Client: The residue that stands out at this site is a glutamate, set among other acidic side chains on the helices of a YCII-related domain-containing protein from an unclassified Leucobacter. The binder is a nanobody, numbered sequentially along its chain.

Target sequence: MRYLLLWHTDENELRERSPEWHEEIAAFLTRFEDELASTSELEWTEVLAPEAQAVMVGPGPVARDRDPAIEGKPLGRVWAVRAETRDRVVELASELAGELDAWIEVRAALPGSQRP

Starting nanobody: QVQLVESGGGVVQTGDSLMLSCTVSGHISNINRVGWFRQTPRKQREFVAAIFWKVDFAIYGNSVKGRFTVSRDNAKNMVYLRMNSLKPEDTAVYFCAVRLKGRGFGDDEDDYAYWGQGTQVTVSS

In silico complex, binder last:
Amino acid sequence: MRYLLLWHTDENELRERSPEWHEEIAAFLTRFEDELASTSELEWTEVLAPEAQAVMVGPGPVARDRDPAIEGKPLGRVWAVRAETRDRVVELASELAGELDAWIEVRAALPGSQRP
Amino acid sequence: QVQLVESGGGVVQTGDSLMLSCTVSGHISNINRVGWFRQTPRKQREFVAAIFWKVDFAIYGNSVKGRFTVSRDNAKNMVYLRMNSLKPEDTAVYFCAVRLKGRGFGDDEDDYAYWGQGTQVTVSS
């Protein structure tokens, strides 16, 4: 089973965290990703650009900036993982949630409409 | 500094149940999880189970999965290990321990920073 682990970030809150916190989190995330890669559970991961660089493109005549008051917290990081059970993916999300002090959204990845 | 005090150990018969308690005090704001380990003479401590301090999820060692349950009461800063269907092989000194945030990934003995003094569990046949 393939899942996405999604961390929607409050960029103001993150900016207010200490430099020590940022260093500790970076080290933790490196270990987390390395461990998952060593067990073939990590498919890919991305760190997304700041929300200020996002563009909303819709059916309207003009593209616009993303507004968190309308759209909610921006997606900041994604981990695509392979896990044999739902308990395993919740365990992985719990590791992230406990260290980040944040909610982690877990979404099963369905077979793509464009895949054979 | 975190202080841990175990209680509830004792002598029981094969097939019995027993519940251990761990009282957690001190600087609890940076706790990632509370774990239970056990040790027999001449062996390294074996991971038994853990529960995240702020996440509602528990992790179990293979030898106890399905028989043991870990739970917590955040209002009392307590963690419990309920041990069902006890076997002579479960005889050990049981320790509760705290893993702090930022200590890594996994449940090796070295990942845990603060330890209780241990409580003896003896399962007779």

Consultant: That glutamate is the target's Glu95, which forms salt bridges with the nanobody's Arg33 in CDR1 and Arg99 in CDR3. Every structure here, and every gain, loss or draw, is a computed estimate, not a measurement. Each step is compared with the template, the best design so far.

Client: Is the Ile59Asn + Phe105Lys variant a stronger binder?

Consultant: No, it's predicted to be far weaker, with no reliable binding pose. In the template, Ile59 in CDR2 rests against the target's Glu91, and Phe105 in CDR3 against the target's Phe32, Glu35, Leu36 and Glu95. Polar replacements probably sacrifice that nonpolar packing, though either could be responsible.

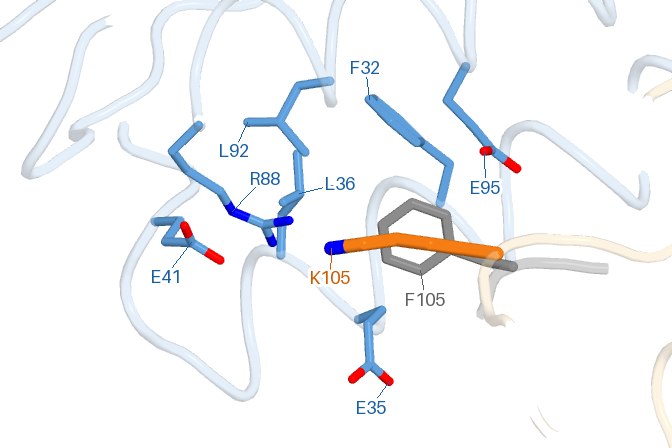
Phe105Lys near the target's Phe32, Glu35, Leu36 and Glu95, with the old side chain gray, the new one orange and target residues blue. Only one of the repeated predictions is pictured each time, with dashes for its possible hydrogen bonds; only those that persist from model to model count as bonds in the text.

Client: Suppose someone swapped in Phe52Leu + Arg99Lys. Would that be an upgrade for binding?

Consultant: No, a large predicted downgrade, again without a trustworthy pose. Phe52 in CDR2 lies against the target's Ser94 and Glu95, while Arg99 pairs with Glu95. Leucine lacks the broad ring, and lysine keeps the charge but has less reach. This step cannot separate the two.

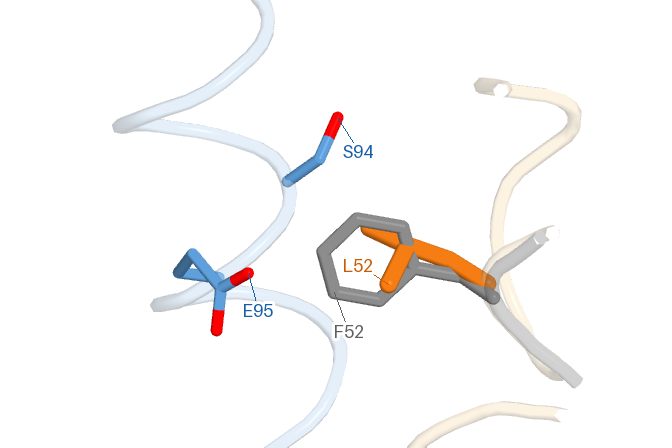
Phe52Leu beside the target's Ser94 and Glu95.

Client: Is Asn32Leu + Val55Ile an upgrade?

Consultant: No, the prediction is more of a sidegrade, so the template stays. In CDR1, Leu32 trades asparagine's hydrogen bond to the target's Glu99 for packing against Gly98 and Glu99. In CDR2, Ile55 touches the target's Ser94 and Ala97 just as valine does. Neighboring contacts shift without net benefit.

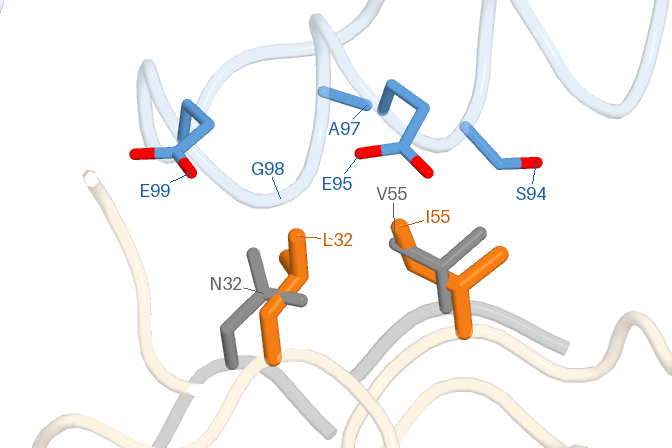
Val55Ile and Asn32Leu with the target's Ser94, Ala97, Gly98 and Glu99.

Client: Is binding impaired by Lys101Leu + Arg103Asp?

Consultant: Yes, severely impaired in the prediction, which finds no convincing pose. Both are CDR3 positions: Lys101 leans on the target's Glu99, and Arg103 only grazes the target's Arg31. Removing two positive charges and adding a negative one plausibly suits this acidic surface poorly.

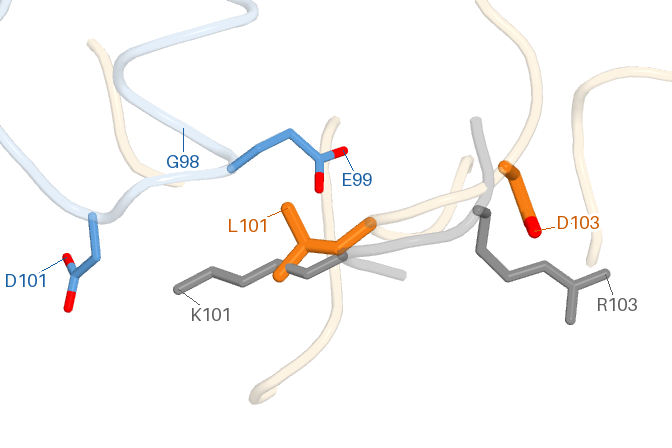
Lys101Leu and Arg103Asp near the target's Gly98, Glu99 and Asp101.

Client: Does Arg33Lys do anything to binding at all?

Consultant: Yes, it's predicted to strengthen it, and this becomes the template. Lysine keeps the salt bridge to the target's Glu95. The nanobody's Phe57 gains contact with the target's Asp87, while its Asn32 loses the hydrogen bond to Glu99. The slimmer side chain may let the loops settle differently, but the contacts don't clearly explain the gain.

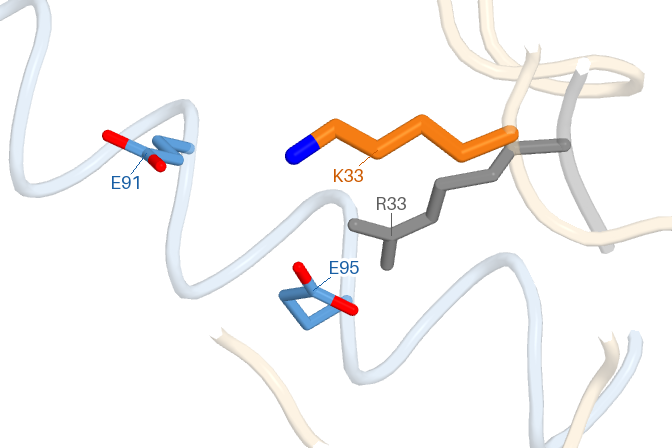
Arg33Lys with the target's Glu91 and Glu95.

Client: Is Lys54His expected to be affinity-enhancing or affinity-reducing?

Consultant: Expected to be neither, and it isn't kept. Lys54 in CDR2 just brushes the target's Asp101, and histidine finds no lasting contact, so little is lost or gained.

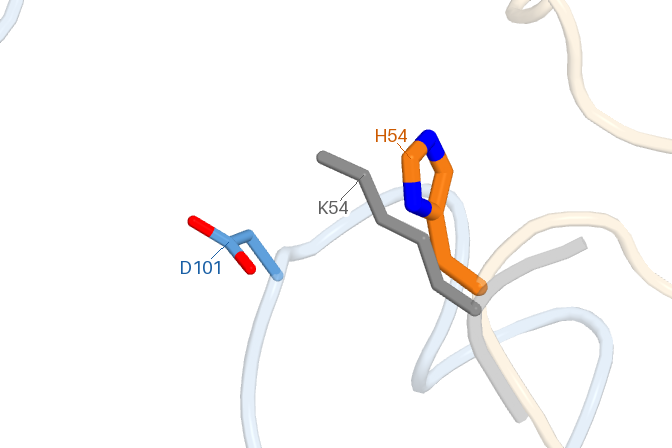
Lys54His near the target's Asp101.

Client: Is the Asn32Ile + Val55Asn variant a stronger binder?

Consultant: Yes, predicted stronger, and both substitutions enter the template. Asn32 has only faint contact with the target's Glu95 and Glu99 by now, whereas Ile32 packs against Gly98 and Glu99. Asn55 replaces valine's packing on the target's Ser94 and Ala97 with a hydrogen bond to Ser94, and the nanobody's Phe52 also reaches Glu91. Glycine leaves room for a nonpolar neighbor and serine offers a polar partner, so either substitution could be helping.

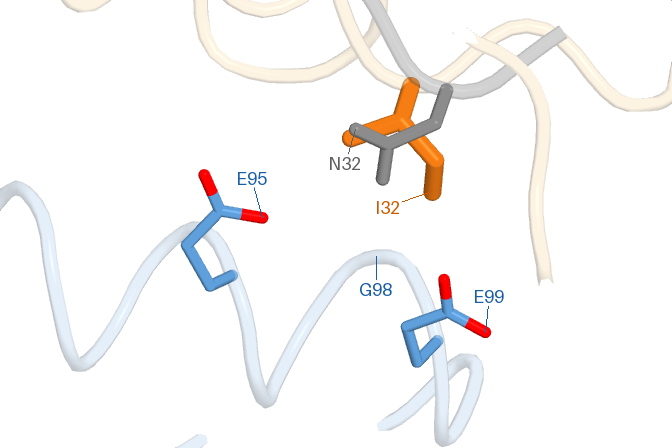
Asn32Ile beside the target's Glu95, Gly98 and Glu99.

Client: Suppose someone swapped in Lys54His + Phe105Ile. Would that be an upgrade?

Consultant: Yes, a predicted upgrade, and both are carried forward. In the template going in, Lys54 has a salt bridge to the target's Asp101. His54 instead lies along the helix at Ser94, Ala97 and Gly98, hydrogen bonding to the backbone of Ser94 and Gly98. Ile105 keeps the target's Phe32, Glu35 and Glu95, exchanges Leu36 for Phe28, and adds a hydrogen bond from its own backbone to Glu35. The nanobody's Ile32 slips off Glu99. Histidine alone was neutral on an earlier template, but it sits differently here, so isoleucine can't take sole credit.

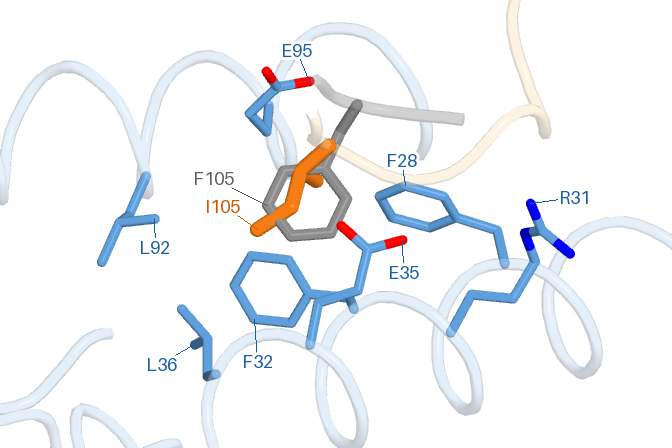
Phe105Ile among the target's Phe28, Phe32, Glu35, Leu36 and Glu95.

Client: Is Gly102Asp + Ile105Tyr an upgrade?

Consultant: No, it's modelled as a downgrade, and the template stands. Asp102 in CDR3 retains glycine's backbone hydrogen bond to the target's Glu99 but brings a negative charge close to both Glu24 and Glu99. Tyr105 loses the contact with the target's Phe28 and the backbone bond to Glu35. Repulsion and a poorer fit could each outweigh a new salt bridge from the nanobody's Lys101 to the target's Asp101.

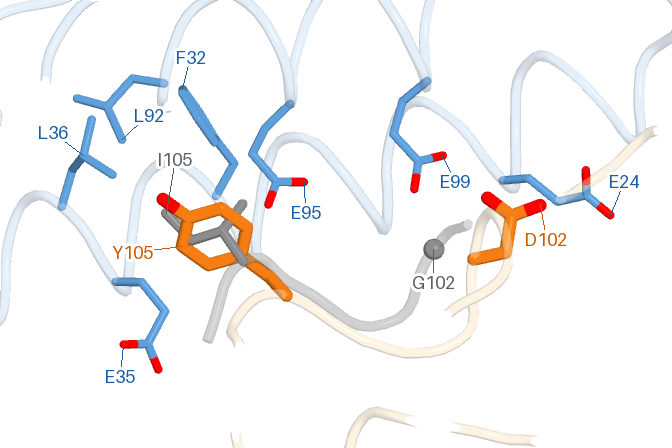
Ile105Tyr and Gly102Asp with the target's Glu24, Phe32, Glu35, Glu95 and Glu99.

Client: Is binding impaired by Lys101Arg?

Consultant: No, predicted binding is preserved, and lysine stays in the template. Arginine keeps the packing against the target's Glu99 and adds hydrogen bonds to the backbone of Gly98 and Glu99. Those bring no clear benefit, so either long, positive side chain seems to serve.

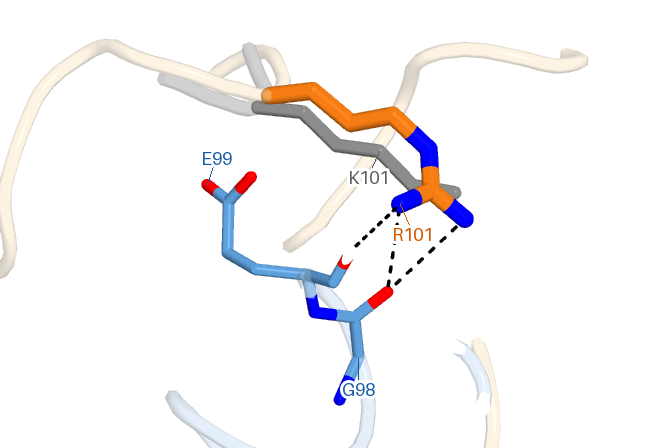
Lys101Arg beside the target's Gly98 and Glu99.

Client: Does Phe52Leu + Lys101Arg do anything to binding at all?

Consultant: Yes, it's computed to weaken it greatly. Arg101 makes the same contacts as when it was neutral alone, which points to Leu52. Phenylalanine spans the target's Glu91, Ser94 and Glu95, whereas leucine reaches only Ser94, and the nanobody's His54 loses its contact with Ala97. The ring appears to provide a broad footing on the helix.

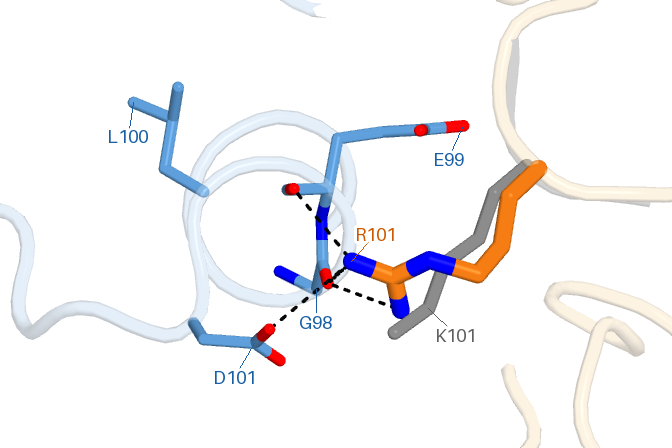
Lys101Arg with the target's Gly98, Glu99, Leu100 and Asp101.

Client: Is Ile59Phe expected to be affinity-enhancing or affinity-reducing?

Consultant: Expected to be reducing, so isoleucine remains. Both side chains rest against the target's Glu91, and the contacts don't account for the loss. The ring may simply be too bulky there.

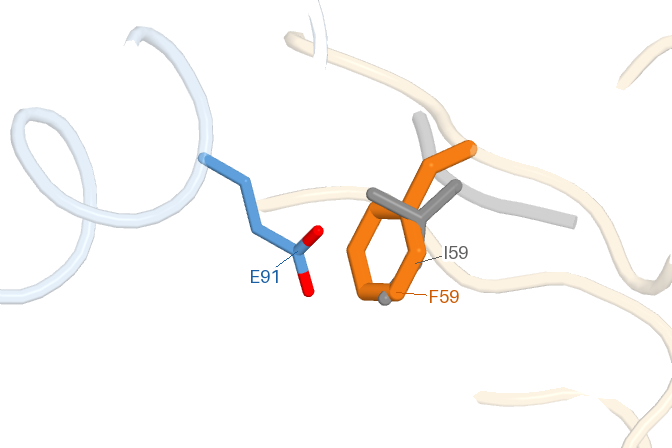
Ile59Phe against the target's Glu91.

Client: Is the Ile32Tyr + Asp107Asn variant a stronger binder?

Consultant: No, it's predicted to be weaker, and neither is kept. Ile32 touches only the target's Gly98, while Tyr32 packs more widely and hydrogen bonds to the backbone of Ser94, Glu95, Gly98 and Glu99. In CDR3, Asn107 replaces aspartate's like-charge approach to the target's Glu91 with a hydrogen bond. Both look attractive, but the nanobody's His54 loses its bond to Gly98. Tyrosine may compete for that stretch of helix, though the cause is unresolved.

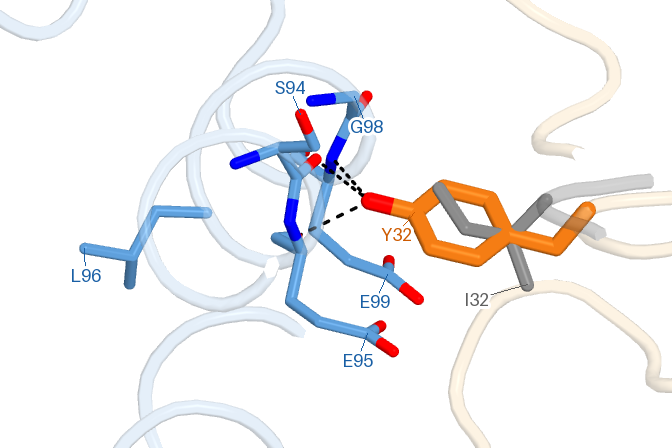
Ile32Tyr along the target's Ser94, Glu95, Gly98 and Glu99.

Client: Suppose someone swapped in Phe52Arg + His54Arg. Would that be an upgrade?

Consultant: No, a steep predicted downgrade, with no dependable pose. The pair removes two rings that lie along the target's helix between Glu91 and Gly98. Extra positive charge apparently cannot replace that close fit, even on an acidic surface.

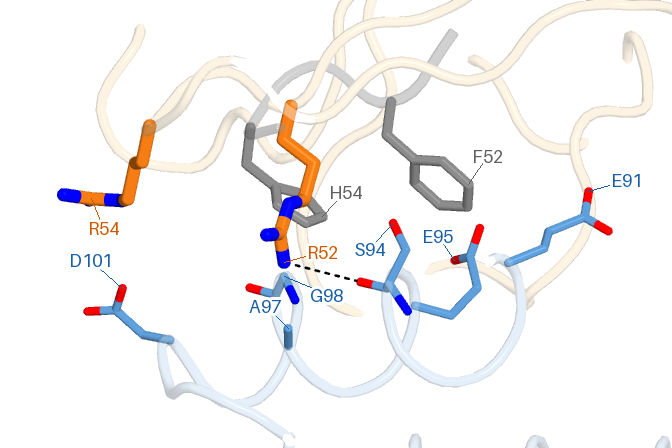
Phe52Arg and His54Arg near the target's Glu91, Ser94, Glu95, Ala97, Gly98 and Asp101.

Client: Is Gly104Ser an upgrade?

Consultant: No, a sidegrade by prediction, and the template is unchanged. Gly104 in CDR3 only skims the target's Phe28, Arg31, Glu35 and Glu95. Serine adds a hydrogen bond to Glu35, but the neighboring Ile105 stops packing against that residue, so the two effects may cancel.

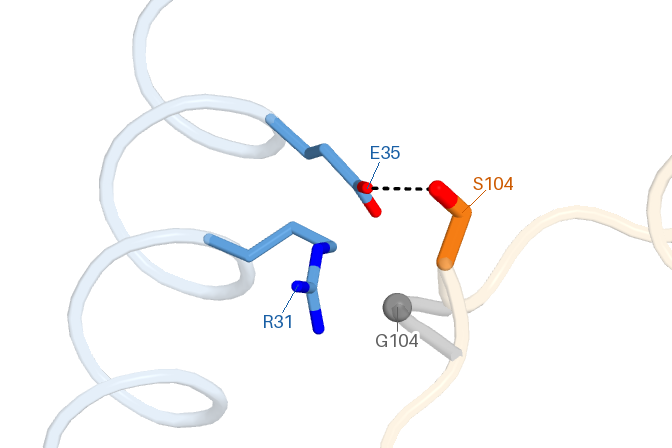
Gly104Ser beside the target's Arg31 and Glu35.

Client: Which design comes out best overall?

Consultant: The one carrying Asn32Ile + Arg33Lys + Lys54His + Val55Asn + Phe105Ile. It is predicted to bind far better than the start, with a confidently modelled interface.

Final nanobody: QVQLVESGGGVVQTGDSLMLSCTVSGHISNIIKVGWFRQTPRKQREFVAAIFWHNDFAIYGNSVKGRFTVSRDNAKNMVYLRMNSLKPEDTAVYFCAVRLKGRGIGDDEDDYAYWGQGTQVTVSS

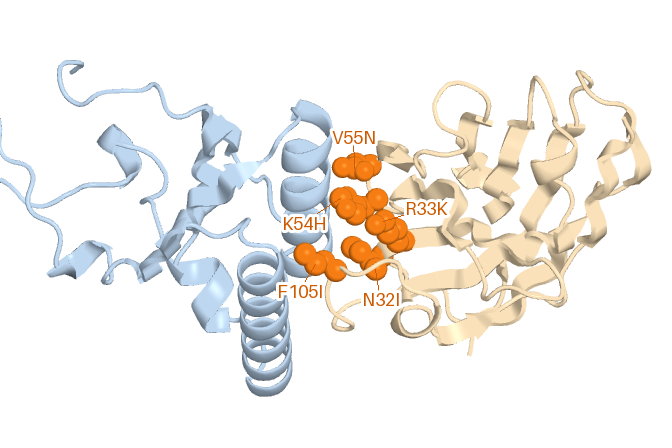
The final complex, with the target pale blue, the nanobody pale orange and the side chains that differ from the start as orange spheres.

Client: So what does this target want from a binder?

Consultant: The predictions favor well-placed positive charges surrounded by close packing. The nanobody's Lys33 pairs with the target's Glu91 and Glu95, and its Arg99 with Glu95, while lysine or arginine at nanobody position 101 covers Glu99. Along that helix, they favor the nanobody's Phe52 ring, flanked by Phe57 and a modestly sized Ile59. The best design also uses Ile32 against the target's Gly98, His54 and Asn55 for hydrogen bonds around Ser94, and nonpolar Ile105 against the target's Phe28 and Phe32, although these arrived in pairs.

They argue against shrinking nanobody position 52 to leucine or enlarging 59 to phenylalanine. Less certainly, since the evidence comes from paired substitutions, they disfavor making CDR3 more acidic, putting tyrosine at 32 or 105, and trading packed side chains for charged ones. Extra hydrogen bonds alone, as at 101 and 104, bring no predicted gain.